# Designing a minibinder for a KH domain-containing protein

The target is a KH domain-containing protein from Bdellovibrio bacteriovorus.

Target sequence: MASESVKVIKVVRSSPAAKAESGAAPLADNITEIREKAREFLLSALQMLAPETPGIGVDVVIGEKTTQYVVRCPKEAIGRVIGQKGATIMSLRQVVGAIMGAAGSRAVIEIPYYPADK

Starting binder: DEEEEFFGMSLERFMERLERYKGLDIEELKKLGMSTEEFLVFAIVMAFAGNNVNSEEEILELLKQLQEILDAAEEQ

Computed backbone of the complex, before any changes:
Amino acid sequence: MASESVKVIKVVRSSPAAKAESGAAPLADNITEIREKAREFLLSALQMLAPETPGIGVDVVIGEKTTQYVVRCPKEAIGRVIGQKGATIMSLRQVVGAIMGAAGSRAVIEIPYYPADK
Amino acid sequence: DEEEEFFGMSLERFMERLERYKGLDIEELKKLGMSTEEFLVFAIVMAFAGNNVNSEEEILELLKQLQEILDAAEEQ
Repeated sequence: MASESVKVIKVVRSSPAAKAESGAAPLADNITEIREKAREFLLSALQMLAPETPGIGVDVVIGEKTTQYVVRCPKEAIGRVIGQKGATIMSLRQVVGAIMGAAGSRAVIEIPYYPADK
Repeated sequence: DEEEEFFGMSLERFMERLERYKGLDIEELKKLGMSTEEFLVFAIVMAFAGNNVNSEEEILELLKQLQEILDAAEEQ
């Protein structure tokens, strides 16, 4: 219970063997390409959900092993992006998460006016 | 139909599988042992099911983009 709890948290984050065994792949050599293609995929999907909506965009925030897709969407279109009971955004989060997971990165999608990705 | 294949199966086969998964949430789908590709196709279809009446062509375009991305991720 002493300082070992802090070390355990730090070790888990920095242990590549533990991540490999939990099913997470190492970062792909082409992770930069994959991150951009996933951004384009998400942007394409958003534009299809809310066509002719100016201000829709996706920014990428890169962490060490995490990729954050920050969605920009005007308030009047956010309901189309979220979908009934959040079904649409839940599905998009699963797709992008699986794409990025295959490339070895945890991915989250941040949506304005909606709870953060788990 | 047999015109195009996505993830190693025809569009007709995809649509039959999607009908089987109607009404299940994402967590239940994960427990069914779906391949990653099947799961992603279903998630894309579910994303558009409530928002677009004429979305089949858009879904196919997204499926092609998805396939290209997964192929690129597997090249490592």

Every structure and binding outcome here is predicted by computation, not measured.

1. Q: Does swapping the binder's F to N at position 39, L to I at 40, L to V at 66 and A to N at 72 damage the interface? A: No, predicted binding stays about the same. Neither version finds a convincing placement on the target, so there are no contacts to compare. The starting design remains the incumbent, the best so far, on which the next swaps are made.

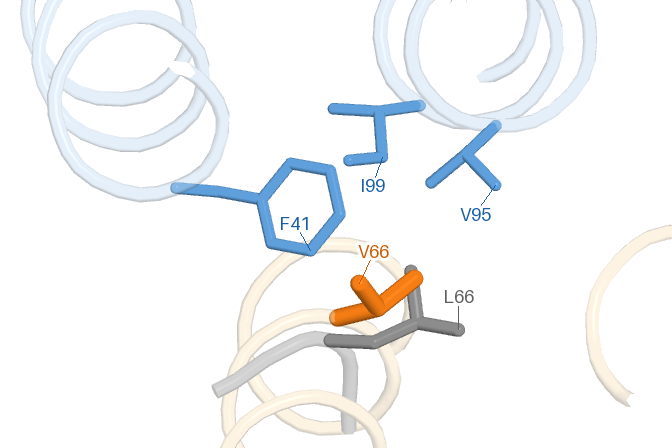
L to V at position 66 near target F41, V95 and I99, with the old side chain gray, the new one orange and target residues blue. Dashes in these pictures mark polar contacts in a single prediction; the text counts only contacts that most of the models share.

2. Q: Is complex formation favoured or disfavoured by A to V at position 43, A to L at 47, I to Q at 69 and Q to M at 76? A: Disfavoured, in the prediction. With neither design docking reliably, contacts cannot say why, and the swaps are dropped.

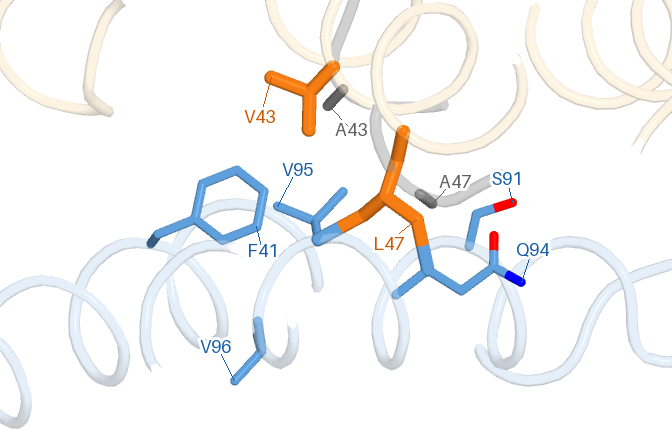
A to L at position 47 and A to V at 43 near target F41, S91 and V95, with the old binder laid onto the new pose.

3. Q: Is binding up, down or flat after D to S at position 25, L to S at 40, V to A at 45 and A to M at 72? A: Predicted to be far up. The binder now takes a definite position, with S40 in its third helix against target V95. M72, in its fourth helix, lies along target E33 and K37, whose carbon stems may suit a flexible, nonpolar side chain. Binder S25 and A45 make no consistent contact. No swap can take sole credit, and all four enter the new incumbent.

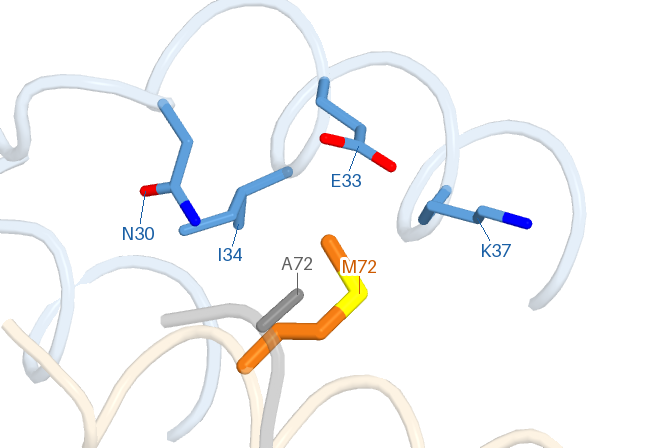
A to M at position 72 beside target N30, E33, I34 and K37.

4. Q: What happens with A to N at position 43, N to E at 54, Q to T at 65 and Q to Y at 76? A: Predicted binding gets much weaker. In the incumbent, A43 makes a backbone hydrogen bond to target S91, N54 bonds to the backbone of target M48, Q65 meets target F41, and Q76 meets target A28 and N30. The variant has no reliable placement, leaving the culprit unknown.

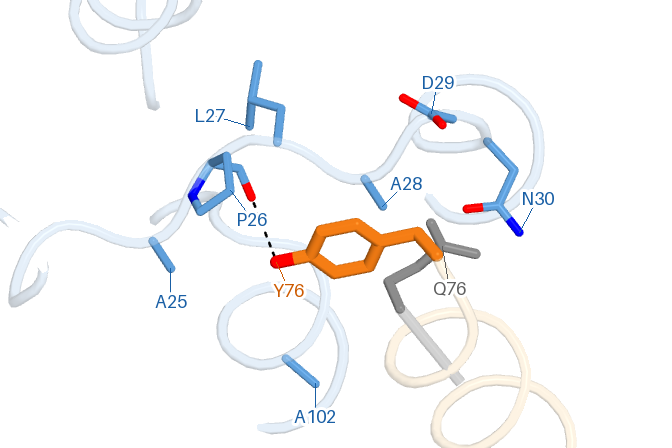
Q to Y at position 76 near target A28, D29 and N30.

5. Q: What would you expect from K to T at position 30, I to Y at 44, I to Y at 69 and A to V at 73? A: Expect much weaker binding. Binder I44 nestles against target S91, L92 and V95, and I69 against target K37, F41 and I99. A73 touches target A102, while K30 only grazes target Q94. The variant fails to dock convincingly, perhaps because tyrosines are too bulky for the isoleucine sites.

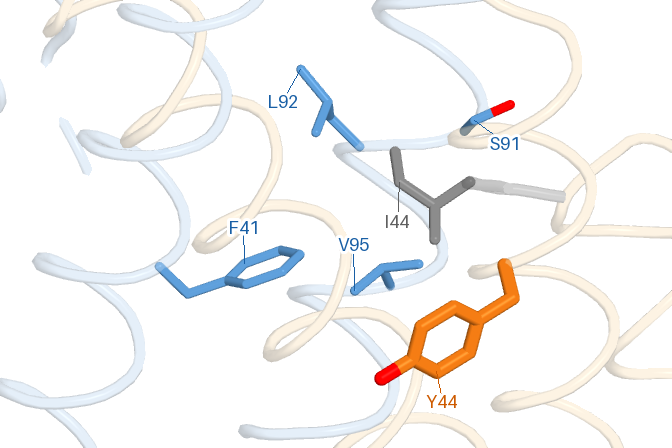
I to Y at position 44 near target S91, L92 and V95, with the variant laid onto the incumbent's pose.

6. Q: With S to R at position 40, A to Y at 43, F to Y at 48 and M to I at 72, is binding tightened or loosened? A: Greatly loosened, by the look of the prediction. All four positions contact the target beforehand, and no clear binding mode survives. Binder F48 rests on nonpolar target A45, M48 and L49, where a hydroxyl may be unwelcome, though added bulk at 40 and 43 could matter as much.

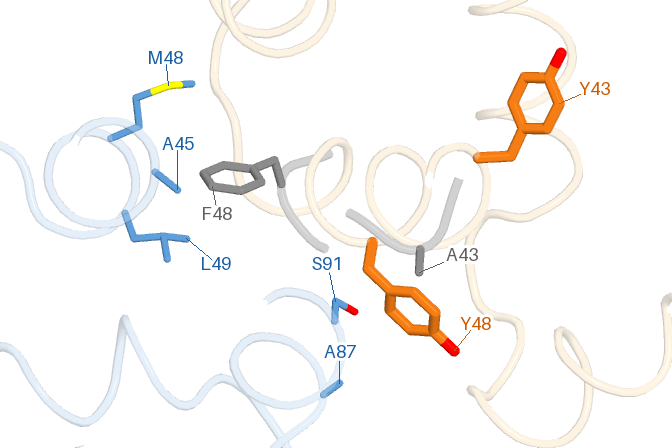
F to Y at position 48 and A to Y at 43 near target M48, L49 and S91, with the variant laid onto the incumbent's pose.

7. Q: Does L to V at position 70 damage the interface? A: Yes, predicted binding suffers badly. Leucine reaches from the binder's fourth helix to target I99, which the shorter valine only brushes. Elsewhere, binder I44 trades target S91 for F41, V53 loses target P51, and M72 gains target I34. This lone swap suggests that position 70 needs reach as well as nonpolar character.

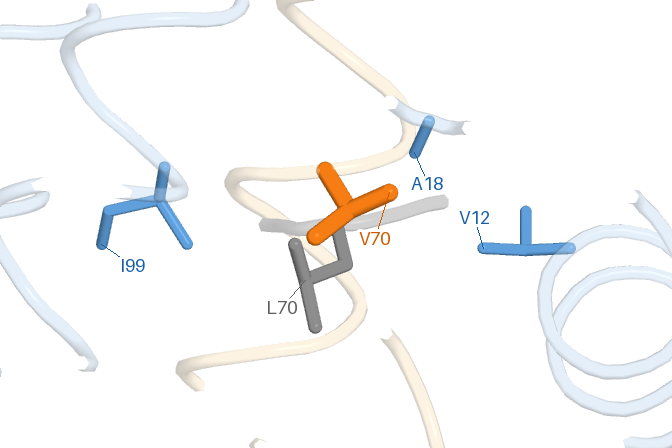
L to V at position 70 near target V12, A18 and I99, with the old binder laid onto the new pose.

8. Q: Is complex formation favoured or disfavoured by I to H at position 44, E to V at 58, L to V at 62 and Q to N at 65? A: Strongly disfavoured, as modelled, with no dependable placement left. Binder L62 spans target F41, S44, A45 and M48, and Q65 also meets F41, so shortening both may uncover that patch. Histidine may also be too polar for target L92 and V95.

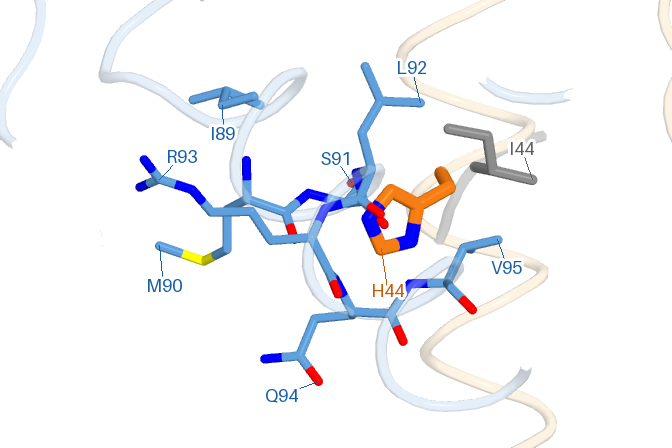
I to H at position 44 near target S91, L92 and V95, with the variant laid onto the incumbent's pose.

9. Q: Up, down or flat after S to D at position 40, A to I at 43, F to Y at 48 and L to Y at 70? A: Computed binding is far down. The binder shifts, and positions 40 and 43 let go of target V95 and S91. Binder Y70 still reaches target I99, but Y48 leaves the target's A45, M48 and L49 for T88, again hinting that this patch prefers a plain ring.

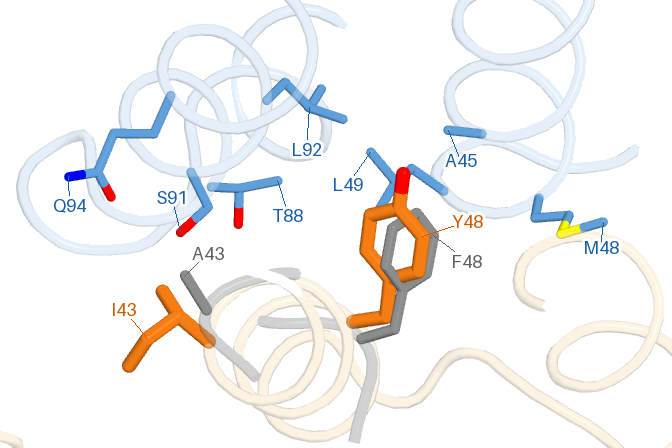
F to Y at position 48 and A to I at 43 near target M48, L49, T88 and S91.

10. Q: What happens if we go with N to M at position 51? A: Predicted binding gets much weaker. This binder loop residue only skims target L49, yet the variant has no trustworthy placement. The contacts do not explain it; asparagine may help shape the loop.

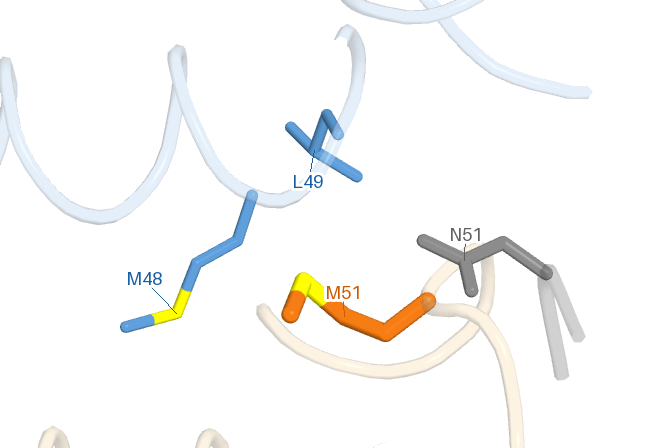
N to M at position 51 beside target M48 and L49.

11. Q: What would you expect from I to L at position 44? A: Expect stronger binding. Leucine meets the same target residues, S91, L92 and V95, while binder L70 gains target A98 and binder A43 loses its backbone hydrogen bond to target S91. The two side chains are equal in size, so moving the branch outward probably improves the fit. L44 joins the incumbent.

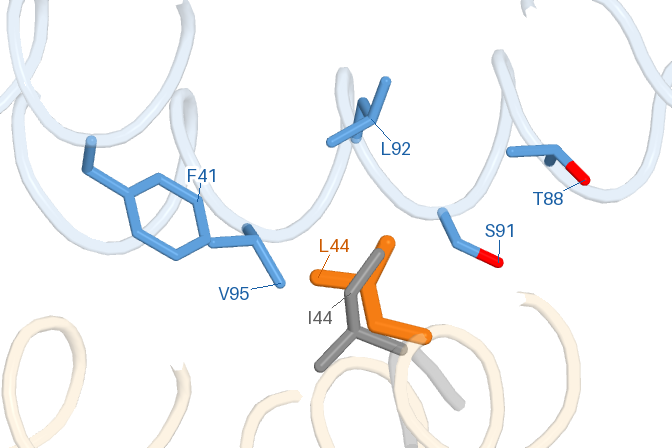
I to L at position 44 among target S91, L92 and V95.

12. Q: With N to T at position 51, E to D at 58, M to L at 72 and A to G at 73, is binding tightened or loosened? A: Much loosened, as predicted. In a shifted pose, binder L72 gains a backbone hydrogen bond to target N30 but gives up target I34 and K37. G73 loses target A102 and scarcely reaches I34. Binder T51 and D58 settle against target L49 and M48, but binder F48 and N54 leave M48. The new contacts apparently do not repay the lost ones.

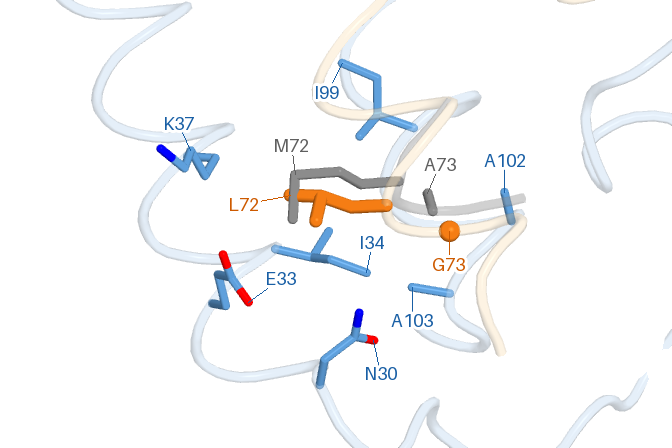
M to L at position 72 and A to G at 73 near target N30, I34, K37 and A102.

13. Q: Do N to Q at position 52, L to M at 66, I to W at 69 and L to Y at 70 damage the interface? A: Yes, modelled binding suffers greatly. Binder L66, I69 and L70 cluster around target I99, with L66 also meeting target F41 and V95. The variant has no settled position, plausibly because two large rings overfill that cluster.

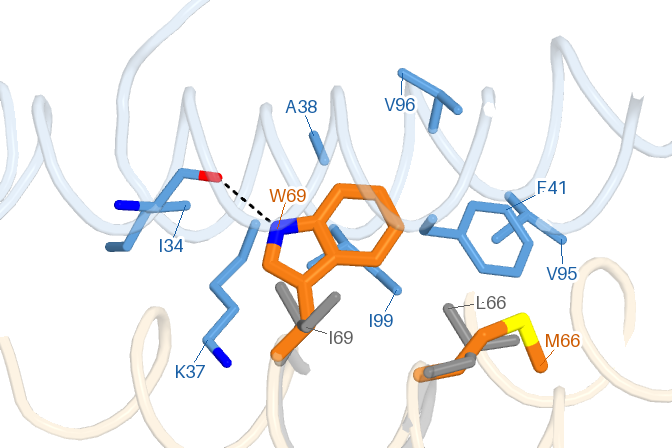
I to W at position 69 and L to M at 66 near target K37, F41, V95 and I99.

14. Q: Is complex formation favoured or disfavoured by A to Y at position 73? A: Strongly disfavoured, in the prediction. Tyrosine keeps alanine's contacts with target I34 and A102, adds A103 and hydrogen bonds to the backbone of target I99. However, the binder shifts and its L70 loses target A98 and I99. A large residue can apparently gain contacts while prying a valuable neighbour away.

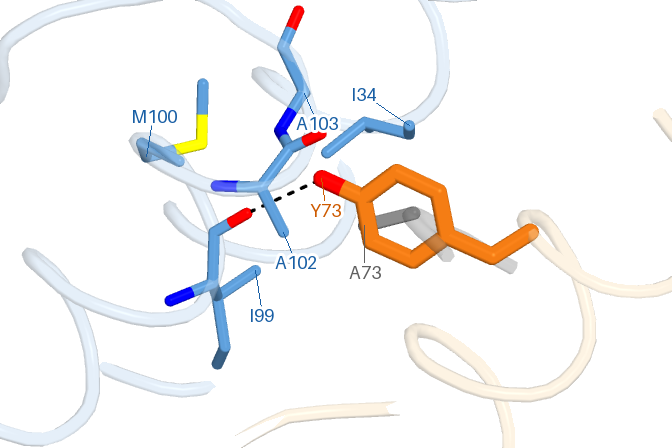
A to Y at position 73 near target I34, I99, A102 and A103.

15. Q: Up, down or flat after E to S at position 38, F to Y at 39, L to F at 62 and E to N at 74? A: Predicted binding is far down. The binder moves, its residue 39 loses target Q94, and its F62 keeps target F41, A45 and M48 but loses S44. Positions 38 and 74 have little contact either way. These modest changes do not fully explain the drop.

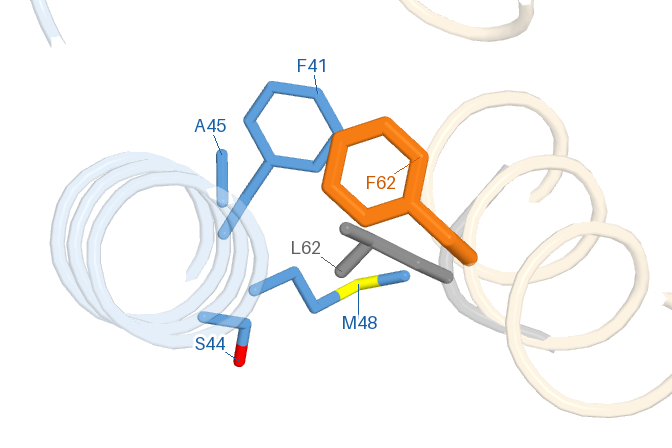
L to F at position 62 beside target F41, S44, A45 and M48.

16. Q: What happens with R to Y at position 13, L to N at 44, F to T at 48 and L to I at 66? A: Computed binding gets much weaker. The binder sits differently, its N44 and T48 have no lasting contacts, and its I66 keeps target F41 and V95 but misses I99. Position 13 stays off the interface. Making two nonpolar anchors polar is the likeliest cause.

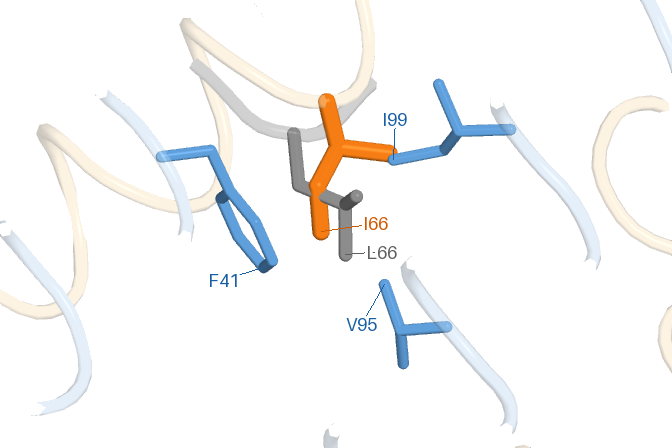
L to I at position 66 beside target F41, V95 and I99.

17. Q: What would you expect from F to R at position 39, L to I at 44, F to L at 48 and L to I at 63? A: Expect weaker binding. Binder R39 loses target Q94, and L48 holds target M48 and L49 but not A45. Binder E37 gains target A98, and position 63 stays out of contact. Isoleucine at 44 keeps the same partners but undoes an earlier gain, which probably contributes.

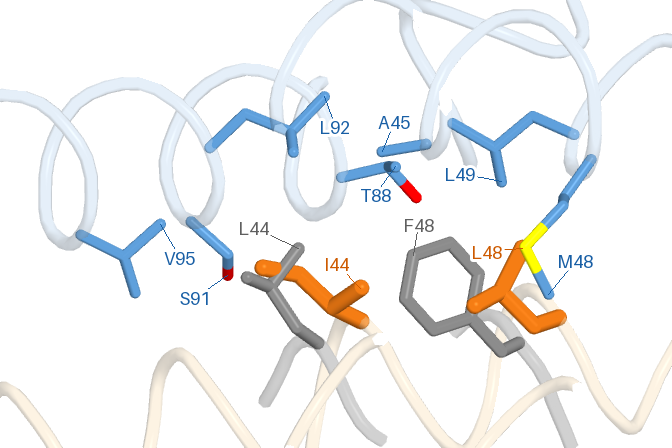
L to I at position 44 and F to L at 48 near target A45, M48, L92 and V95.

18. Q: With S to Q at position 40, M to I at 46, E to K at 58 and I to T at 69, is binding tightened or loosened? A: Tightened, by the look of the prediction. Binder T69 keeps target K37 and I99, Q40 touches target Q94 and V95 more lightly than serine, and positions 46 and 58 still have little or no contact. The gain may come from a shift in pose: binder F48 reaches target L92, while binder Q65 and Q76 hydrogen bond to target S44 and N30, respectively. All four swaps enter the incumbent, their separate effects unknown.

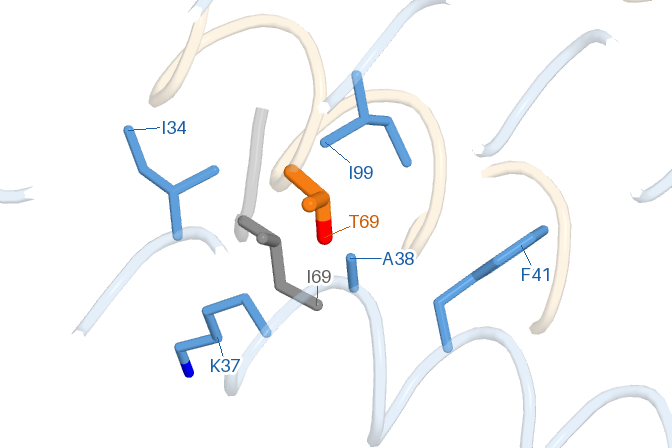
I to T at position 69 near target K37, F41 and I99.

19. Q: Do F to L at position 39, Q to V at 40, A to V at 43 and I to E at 59 damage the interface? A: Yes, predicted binding suffers heavily. The first three lose faint contacts along the target helix bearing S91 and Q94, while position 59 still grazes target M48. The binder shifts and its F48 loses target L92, suggesting that peripheral residues help position the anchors. The incumbent stays.

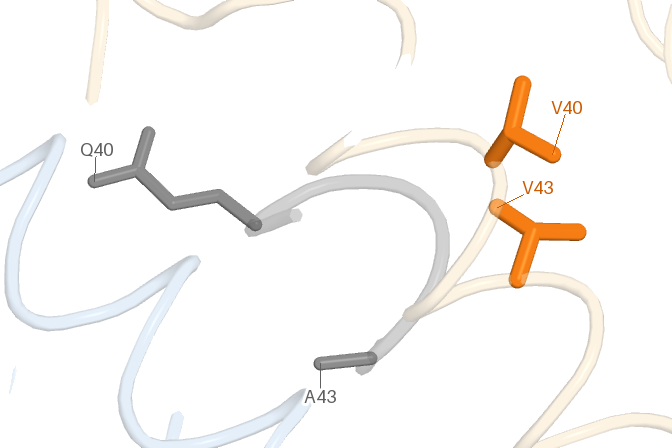
Q to V at position 40 and A to V at 43, with the old binder laid onto the new pose and no target residue close enough to draw.

The best design comes from trial 18 and carries the swaps of trials 3, 11 and 18, with Q replacing the earlier S at position 40. It has a confidently modelled interface and is predicted to bind far better than the start.

Final binder: DEEEEFFGMSLERFMERLERYKGLSIEELKKLGMSTEEFQVFALAIAFAGNNVNSEEKILELLKQLQETLDMAEEQ

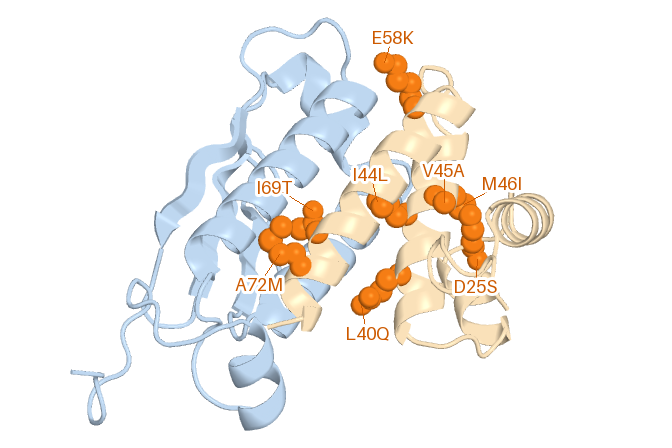
The final complex, with the target pale blue, the binder pale orange and side chains that differ from the start as orange spheres.

The predictions favour a binder whose third and fourth helices cover the target's nonpolar helical surface with closely fitted side chains. Leucine at 44 suits target S91, L92 and V95, and leucine at 70 reaches target A98 and I99. Single swaps support both, along with alanine over tyrosine at 73 and asparagine over methionine at 51.

Grouped swaps give less certain support for phenylalanine at 48 against target A45, M48, L49 and L92, leucines at 62 and 66 around target F41, and methionine at 72 along target E33, I34 and K37. They also favour compact, branched threonine or isoleucine at 69, an uncharged polar residue at 40, alanine at 43, and glutamines at 65 and 76 to hydrogen bond with target S44 and N30. The predictions argue against large rings at 43, 44, 69, 70 or 73, polar groups at 44 or 48, and shortening the interface leucines.